Biochemist: The target is the ribonuclease VapC from Actinomycetota: MIVVGASVLVPALVDDGGSGALARERLLASDVHVPALADVEVLSAVRRAVLAGRLPAQRGAEALEDWSELTVERYPHLPLLPRAWQLRESVSAYDAQYVALAELLGVPLVTADARLSRAPGLRCAVDLLS

The starting design is a 66-residue minibinder: METPEEIIEELREKYGFRSDIFPSGYEMYKEAMRRAPPDEHDEAFDLWWEVFKELLEEYREWKASQ

Here is the predicted structure of the unmutated complex.
């Protein structure tokens, strides 16, 4: 059981290279848990890639369909707010939702963002996917 | 004068195990912060957080048994 950040989810869906392969392998090895915000973060990243010309629109649509078919447990944000607020000086509000969820569940947070793996004050293990 | 432990213990009894633990867990947090003086809020949070972890684990076990 793991919480997975958008920095891993997005490459798993759209990156045909080594980062994508590594991310997909990690998702298949464990039950995946996310704050509901993950849906919006995946959409936003795919949208940005398409509008920047880095991803064909049809590939973007397929990525979102793949995301919708993944077995992922989604969690509401409101009960995570008190802990996310305590983390306000260490991590972004978006990252704080993933961190607070991992702390609540007592499981690792898997991320490809090295800055998050070094953030002070976290009470969960952070598995940096390199 | 209530201690954070007494506040949280009472709130756990009041809210108990519930299938709607996400809204009820947050209501428990809000009531704890209202009743505890500000200089005790960190302790009240830590106690609430541990209770909410336990309730979430019970909820997940119950849900898996459906």
């Amino acid at each position: 059981m793991i919480v997975v950040g958008a920095s891993v989810l997005v490459p798993a869906l759209v990156d045909d290279g080594g980062s994508g392969a590594l991310a997909r392998e990690r998702l298949l090895a464990s039950d995946v848990h996310v704050p509901a915000l993950a849906d919006v973060e995946v959409l936003s990243a795919v949208r940005r890639a398409v509008l920047a010309g880095r991803l064909p629109a049809q590939r973007g649509a397929e990525a979102l369909e793949d995301w919708s078919e993944l077995t992922v447990e989604r969690y509401p944000h409101l009960p995570l707010l008190p802990r996310a607020w305590q983390l306000r000086e260490s991590v972004s509000a978006y990252d704080a939702q993933y961190v607070a969820l991992a702390e609540l569940l007592g499981v690792p947070l898997v991320t490809a963002d090295a800055r998050l793996s070094r953030a002070p004050g976290l009470r969960c293990a952070v598995d940096l996917l390199s | 004068m209530e201690t954070p432990e007494e506040i949280i213990e009472e709130l756990r009894e009041k809210y108990g195990f519930r299938s709607d633990i996400f809204p009820s867990g947050y209501e428990m947090y809000k009531e704890a912060m209202r009743r505890a003086p500000p200089d005790e809020h960190d302790e009240a949070f830590d106690l609430w957080w541990e209770v909410f972890k336990e309730l979430l684990e019970e909820y997940r076990e119950w849900k898996a048994s459906q």

Where do they meet?

Structural biologist: The structures and binding effects here all come from computation, not measurement. The site centres on a hydrophobic, helical patch of the target: L78, P79, P82, L104 and L105. Around it lie the target's R83, Q86 and E103, strand residues E73 and Y75, and loop residues M1 and P76. The binder presents F22, Y26 and Y29 from helix 2, and F45, W48, W49, F52, K53, L56, R60 and K63 from helix 3. Each variant is compared with the baseline, meaning the best design so far.

Biochemist: What do Y26M and R60N together do to the interaction?

Structural biologist: They are predicted to loosen it greatly. In the baseline, Y26 lies against the target's L78, P79 and P82, while R60 touches the target's M1. The variant cannot be placed reliably on the target. Aromatic rings sit well against prolines, so losing the tyrosine may matter, but either edit could be responsible.

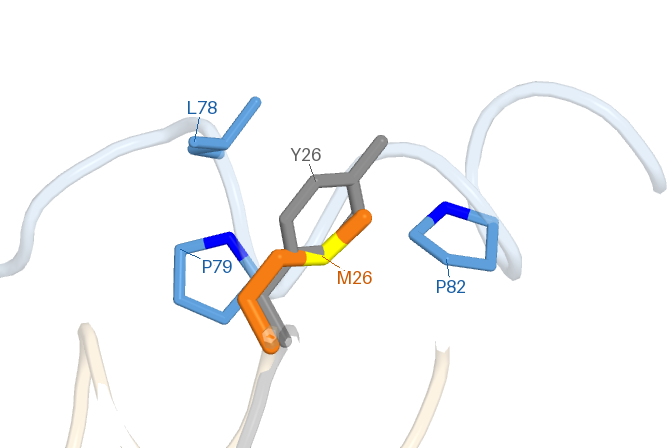
Y26M beside target L78, P79 and P82, with the old side chain gray, the new one orange and target residues blue. These views use one predicted model apiece and draw its polar contacts as dashes; the description keeps to bonds found in a majority of the models.

Biochemist: Does a variant with Y29F, F52E, K53Q and L56F bind more tightly or more loosely than the baseline?

Structural biologist: Far more loosely, by prediction, with no dependable arrangement. The original residues cover the target's P79, P82, L104 and L105. F52E is a plausible culprit, since it brings a charge to the target's nonpolar P79 and L104, but its effect is not isolated.

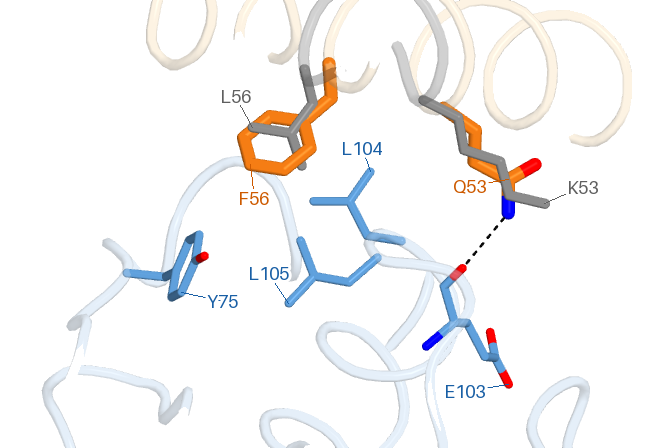
L56F and K53Q with target Y75, E103, L104 and L105.

Biochemist: So if I introduce P23L, does binding go down?

Structural biologist: Yes, predicted binding drops sharply. P23, in helix 2, has no lasting contact with the target, yet with leucine the binder's placement becomes uncertain. Contacts don't explain this. Proline restricts the backbone and may help position the binder's F22 and Y26.

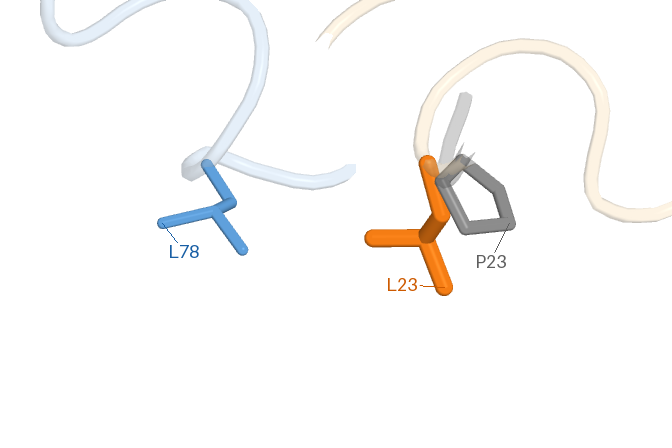
P23L with target L78.

Biochemist: Is L56V worth synthesizing if I want tighter binding?

Structural biologist: Probably not; computed binding looks unchanged. L56 reaches the target's L104 and L105, whereas the shorter valine keeps only L104. The binder's R60 gains a hydrogen bond to the target's Y75, which may compensate. The starting design remains the baseline.

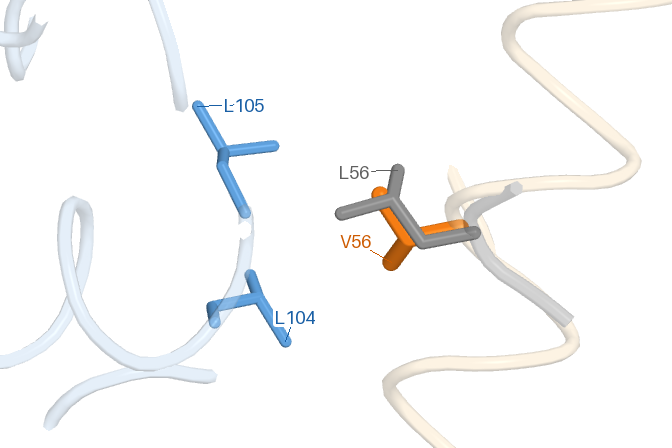
L56V with target L104 and L105.

Biochemist: What happens to the interaction with E2Q, I21V, F22H and H41K?

Structural biologist: It is predicted to loosen. Of these positions, only F22 steadily touches the target, at Y75, P76 and P79, and the variant has no clear binding arrangement. The smaller, more polar histidine may suit those rings less well, though the other edits could contribute.

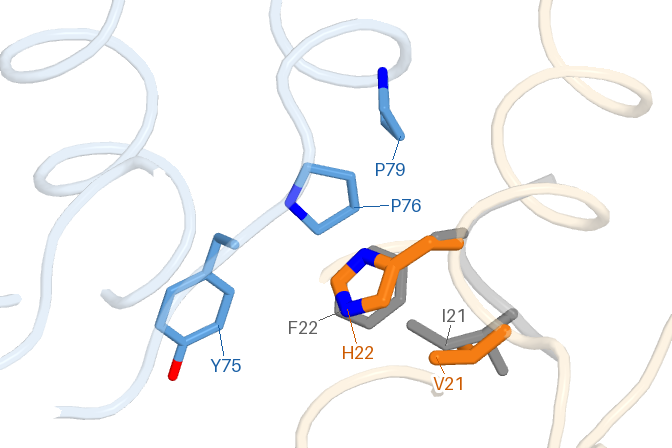
F22H and I21V with target Y75, P76 and P79.

Biochemist: Is binding tighter or looser with Y29Q?

Structural biologist: Much looser, as modelled. Y29 rests against the target's P82, and with glutamine no reliable complex emerges. This edit stands alone, so the position itself matters. A flexible, polar amide probably cannot replace the broad face that tyrosine offers the proline.

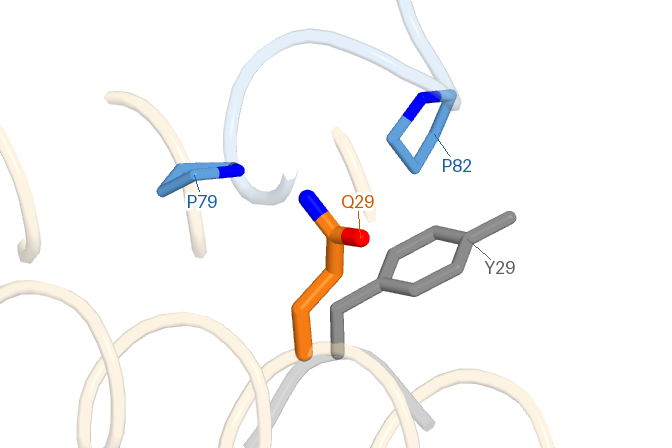
Y29Q with target P79 and P82.

Biochemist: If I make F22Y, does binding fall?

Structural biologist: No, it is predicted to rise, and this variant becomes the baseline. Tyrosine keeps the ring's contacts with target Y75, P76 and P79. Elsewhere, binder W49 gains target A100, and binder R60 hydrogen-bonds to target Y75 while leaving target M1. Binder L56 loses target L105, and binder K63 loses its salt bridge to target E73. The added hydroxyl has no evident partner, so the benefit may come from a subtly different seating.

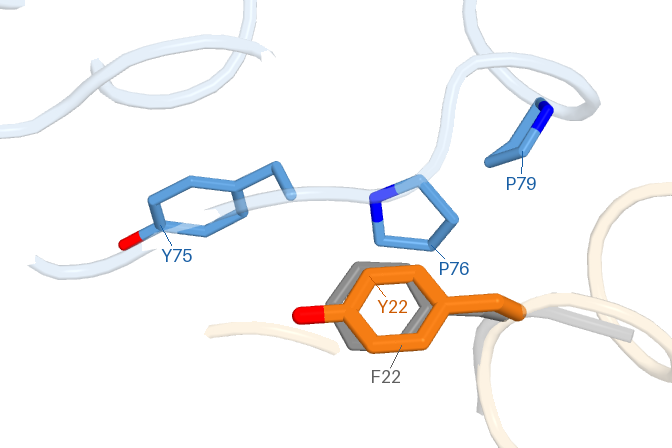
F22Y with target Y75, P76 and P79.

Biochemist: Would Y29L with F45N be worth making for tighter binding?

Structural biologist: No, it is expected to bind far worse. Y29 and F45 both meet the target's P82, and F45 also lies along the target's R83 and Q86. The variant has no trustworthy placement. Removing both rings probably uncovers that proline, although their separate effects are unknown here.

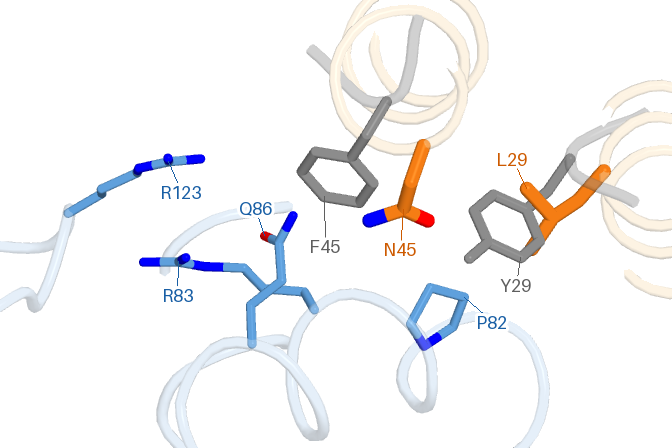
F45N and Y29L with target P82, R83, Q86 and R123.

Biochemist: Tell me what D46H does to the interaction.

Structural biologist: It loosens the modelled interaction severely. In the baseline, D46 on helix 3 forms a salt bridge with R123 in a target loop. With histidine, the binder's position is uncertain. Histidine lacks the negative charge that complements arginine, which suggests this pairing is an important anchor.

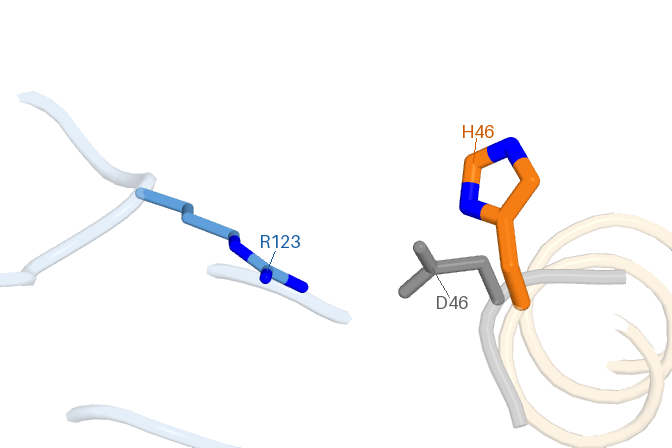
D46H with target R123.

Biochemist: With D20L, E27A, A44V and L56V, is binding tighter or looser?

Structural biologist: Far looser, according to the prediction. Binder positions 20, 27 and 44 make no steady target contact before or after, and valine at 56 retains the target's L104, so the contacts offer no explanation. L56V alone is neutral in the starting design, which casts suspicion on the other edits, perhaps through the binder's fold or its lost negative charge.

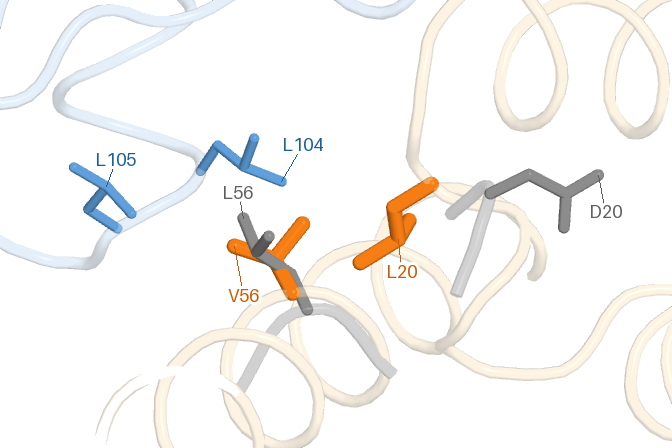
L56V and D20L with target L104 and L105.

Biochemist: Does binding go down if I introduce R60W?

Structural biologist: Yes, computed binding falls steeply. In the baseline, R60 makes a salt bridge with target E73 and a hydrogen bond to target Y75. Tryptophan lies against both, and against target H33, but makes neither polar interaction. Binder K63 regains its bridge to target E73, while binder W49 loses target A100. Extra bulk seems a poor substitute for arginine's charge and hydrogen bonding here.

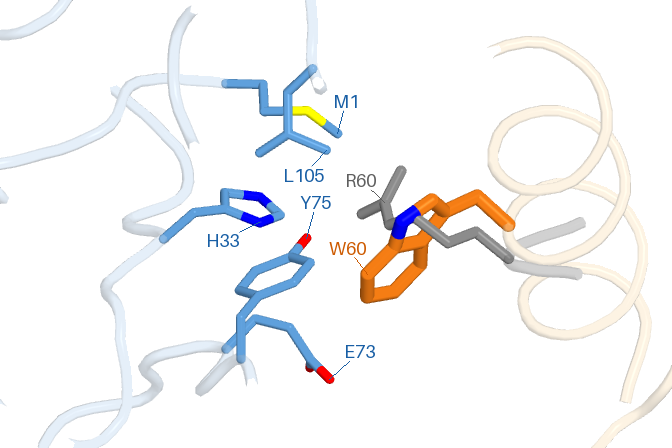
R60W with target M1, H33, E73, Y75 and L105.

Biochemist: For tighter binding, should I synthesize Y26M with Y29V?

Structural biologist: No, its predicted binding is much worse. These tyrosines, about a helical turn apart, together cover the target's L78, P79 and P82. Without them, no convincing complex appears. Both replacements are hydrophobic, so hydrophobicity alone is apparently insufficient; ring shape and reach probably count.

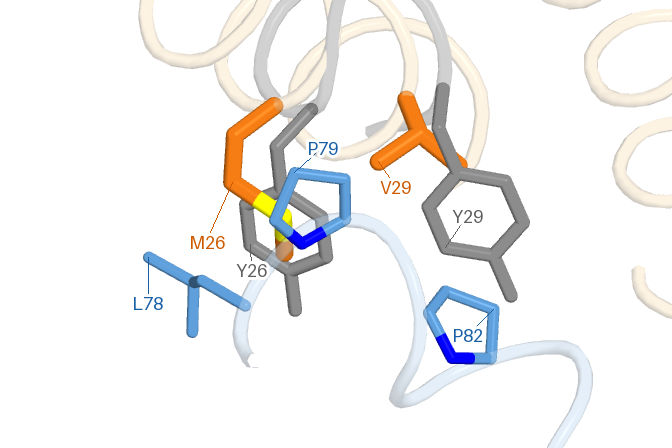
Y26M and Y29V with target L78, P79 and P82.

Biochemist: How do Y29K and R60M affect the interaction?

Structural biologist: They are expected to weaken it greatly, and the variant's placement is unresolved. Lysine puts a flexible, charged chain where a ring meets target P82. Methionine cannot reproduce arginine's salt bridge to target E73 or donate a hydrogen bond to target Y75. Either loss could suffice.

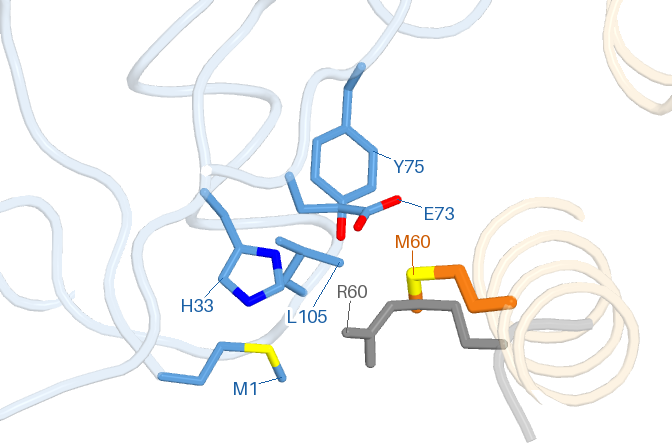
R60M with target M1, H33, E73, Y75 and L105.

Biochemist: Does W48Y hold the target more tightly or more loosely than the baseline?

Structural biologist: More loosely, in the prediction. W48 sits against the target's P82, whereas tyrosine loses that contact and only grazes the target's P79. Both residues are aromatic, but tryptophan's larger ring system probably fills this space better.

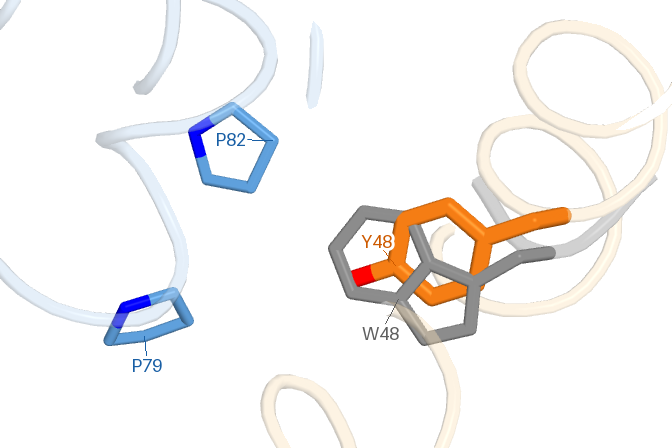
W48Y with target P79 and P82.

Biochemist: And if I introduce Y29P and R60P, does binding drop?

Structural biologist: Yes, modelled binding drops a long way, with no reliable arrangement left. The edits remove the ring against target P82 and the polar links to target E73 and Y75. Both also put proline into a helix, where it interrupts backbone hydrogen bonding, so the fold may suffer too.

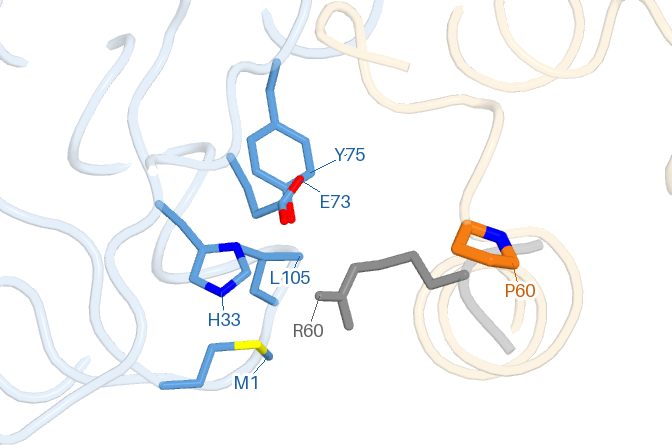
R60P with target M1, H33, E73, Y75 and L105.

Biochemist: Is a variant with F17P, H41K, K53G and L56V worth making for tighter binding?

Structural biologist: Yes, likely so; predicted binding improves, and all four edits enter the baseline. Binder positions 17, in a loop, and 41, in helix 3, have no steady target contact either way. K53 and L56 both lean on target L104; glycine now only brushes it, and valine lightly touches it and target L105. Binder W49 gains a hydrogen bond to target E103 and binder R60 regains target M1, while binder Y22 loses target P79. Smaller side chains may let helix 3 settle differently, but no single edit can take the credit.

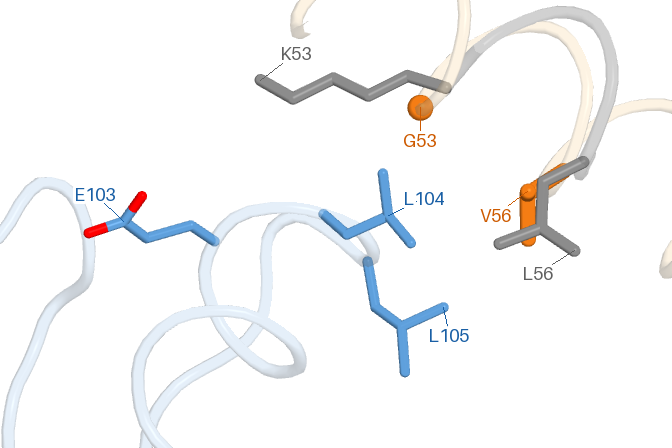
L56V and K53G with target E103, L104 and L105.

Biochemist: What do R18S and M28F do to the interaction?

Structural biologist: They tighten it, as computed, and both join the baseline. Neither binder position 18, in a loop, nor 28, in helix 2, touches the target consistently before or after, so contacts don't account for the gain. Better support of the binder's own shape is one possibility.

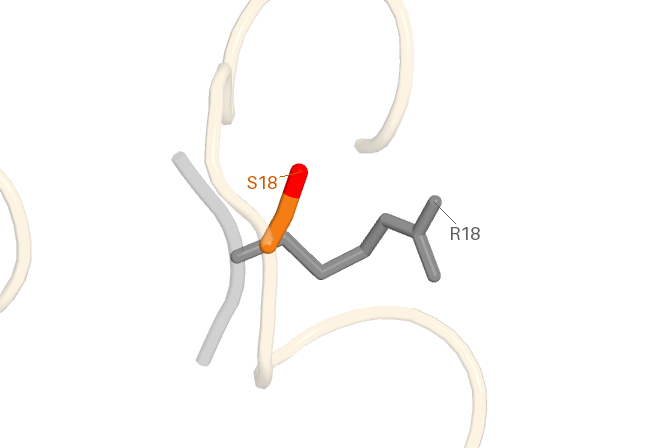
R18S, with no target residue close enough to be drawn.

Biochemist: Do Y22F, F45I, F52K and G53V make binding tighter or looser?

Structural biologist: Much looser, by prediction, and the binder cannot be positioned with confidence. In this baseline, Y22 meets target Y75, P76 and, once again, P79. F45 covers target P82, R83 and Q86, F52 spans target P79 and L104, and G53 skims that same leucine. The edits reverse a favorable change, remove two rings, add bulk at 53 and bring a charge to the hydrophobic patch. Any of these could contribute.

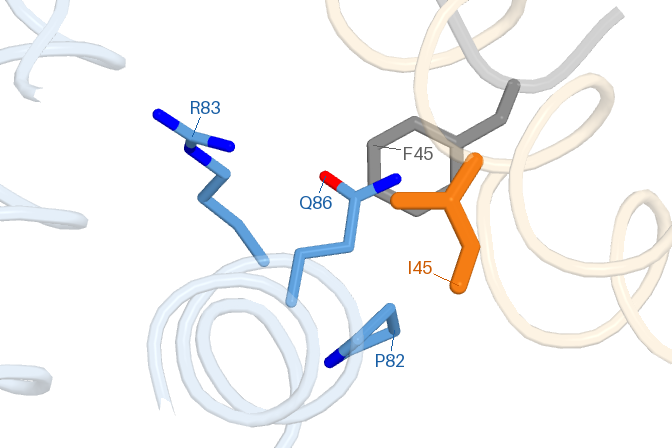
F45I with target P82, R83 and Q86.

Biochemist: If I introduce I7L, does binding go down?

Structural biologist: No, it is predicted to hold steady, and the baseline keeps I7. This position is in helix 1, and neither residue makes a persistent target contact. Exchanging similar hydrophobic side chains there probably disturbs little.

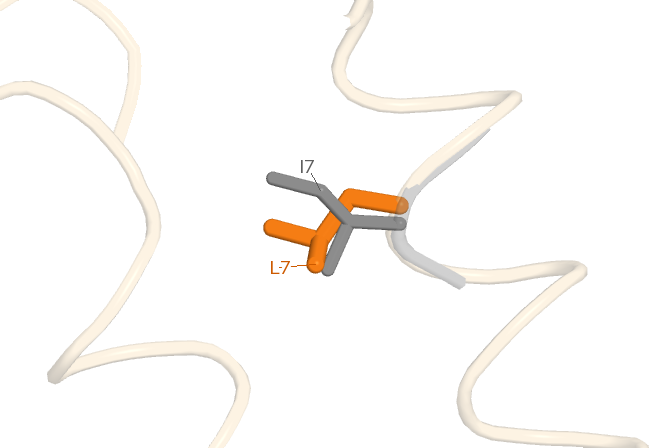
I7L, with no target residue near enough to be shown.

Biochemist: Which design comes out best overall?

Structural biologist: The one carrying F17P, R18S, F22Y, M28F, H41K, K53G and L56V. It is predicted to bind far better than the starting design, with a confidently modelled interface.

Its sequence is: METPEEIIEELREKYGPSSDIYPSGYEFYKEAMRRAPPDEKDEAFDLWWEVFGELVEEYREWKASQ

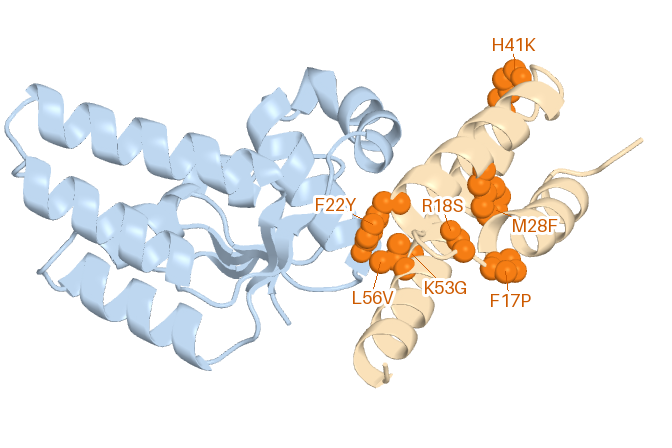
The whole final complex, with the target pale blue, the binder pale orange and side chains that differ from the start as orange spheres.

Biochemist: So what does this target want from a binder?

Structural biologist: The predictions favor a broad aromatic face over its prolines and leucines. On helix 2, that means Y22 against target Y75, P76 and P79, with tyrosine preferred to phenylalanine; Y26 against target L78, P79 and P82; and Y29 against target P82. On helix 3, F45 and W48 also meet target P82, F52 spans target P79 and L104, and W49 lies across target R83, A100, E103 and L104, hydrogen-bonding to the glutamate. Single edits support the choices at binder positions 22, 29 and 48; the others rest on contacts or combined edits.

They also favor complementary charges around that face: an acidic residue at binder position 46 for target R123, and arginine at 60 for target E73 and Y75. Smaller side chains are accommodated at binder positions 53 and 56, while the binder's P23 is worth keeping despite having no steady contact. The predictions argue against shrinking or removing the aromatic rings and against giving up either salt bridge. Less directly, from combined edits, they also discourage charges at binder positions 29 and 52, and prolines at 29 and 60.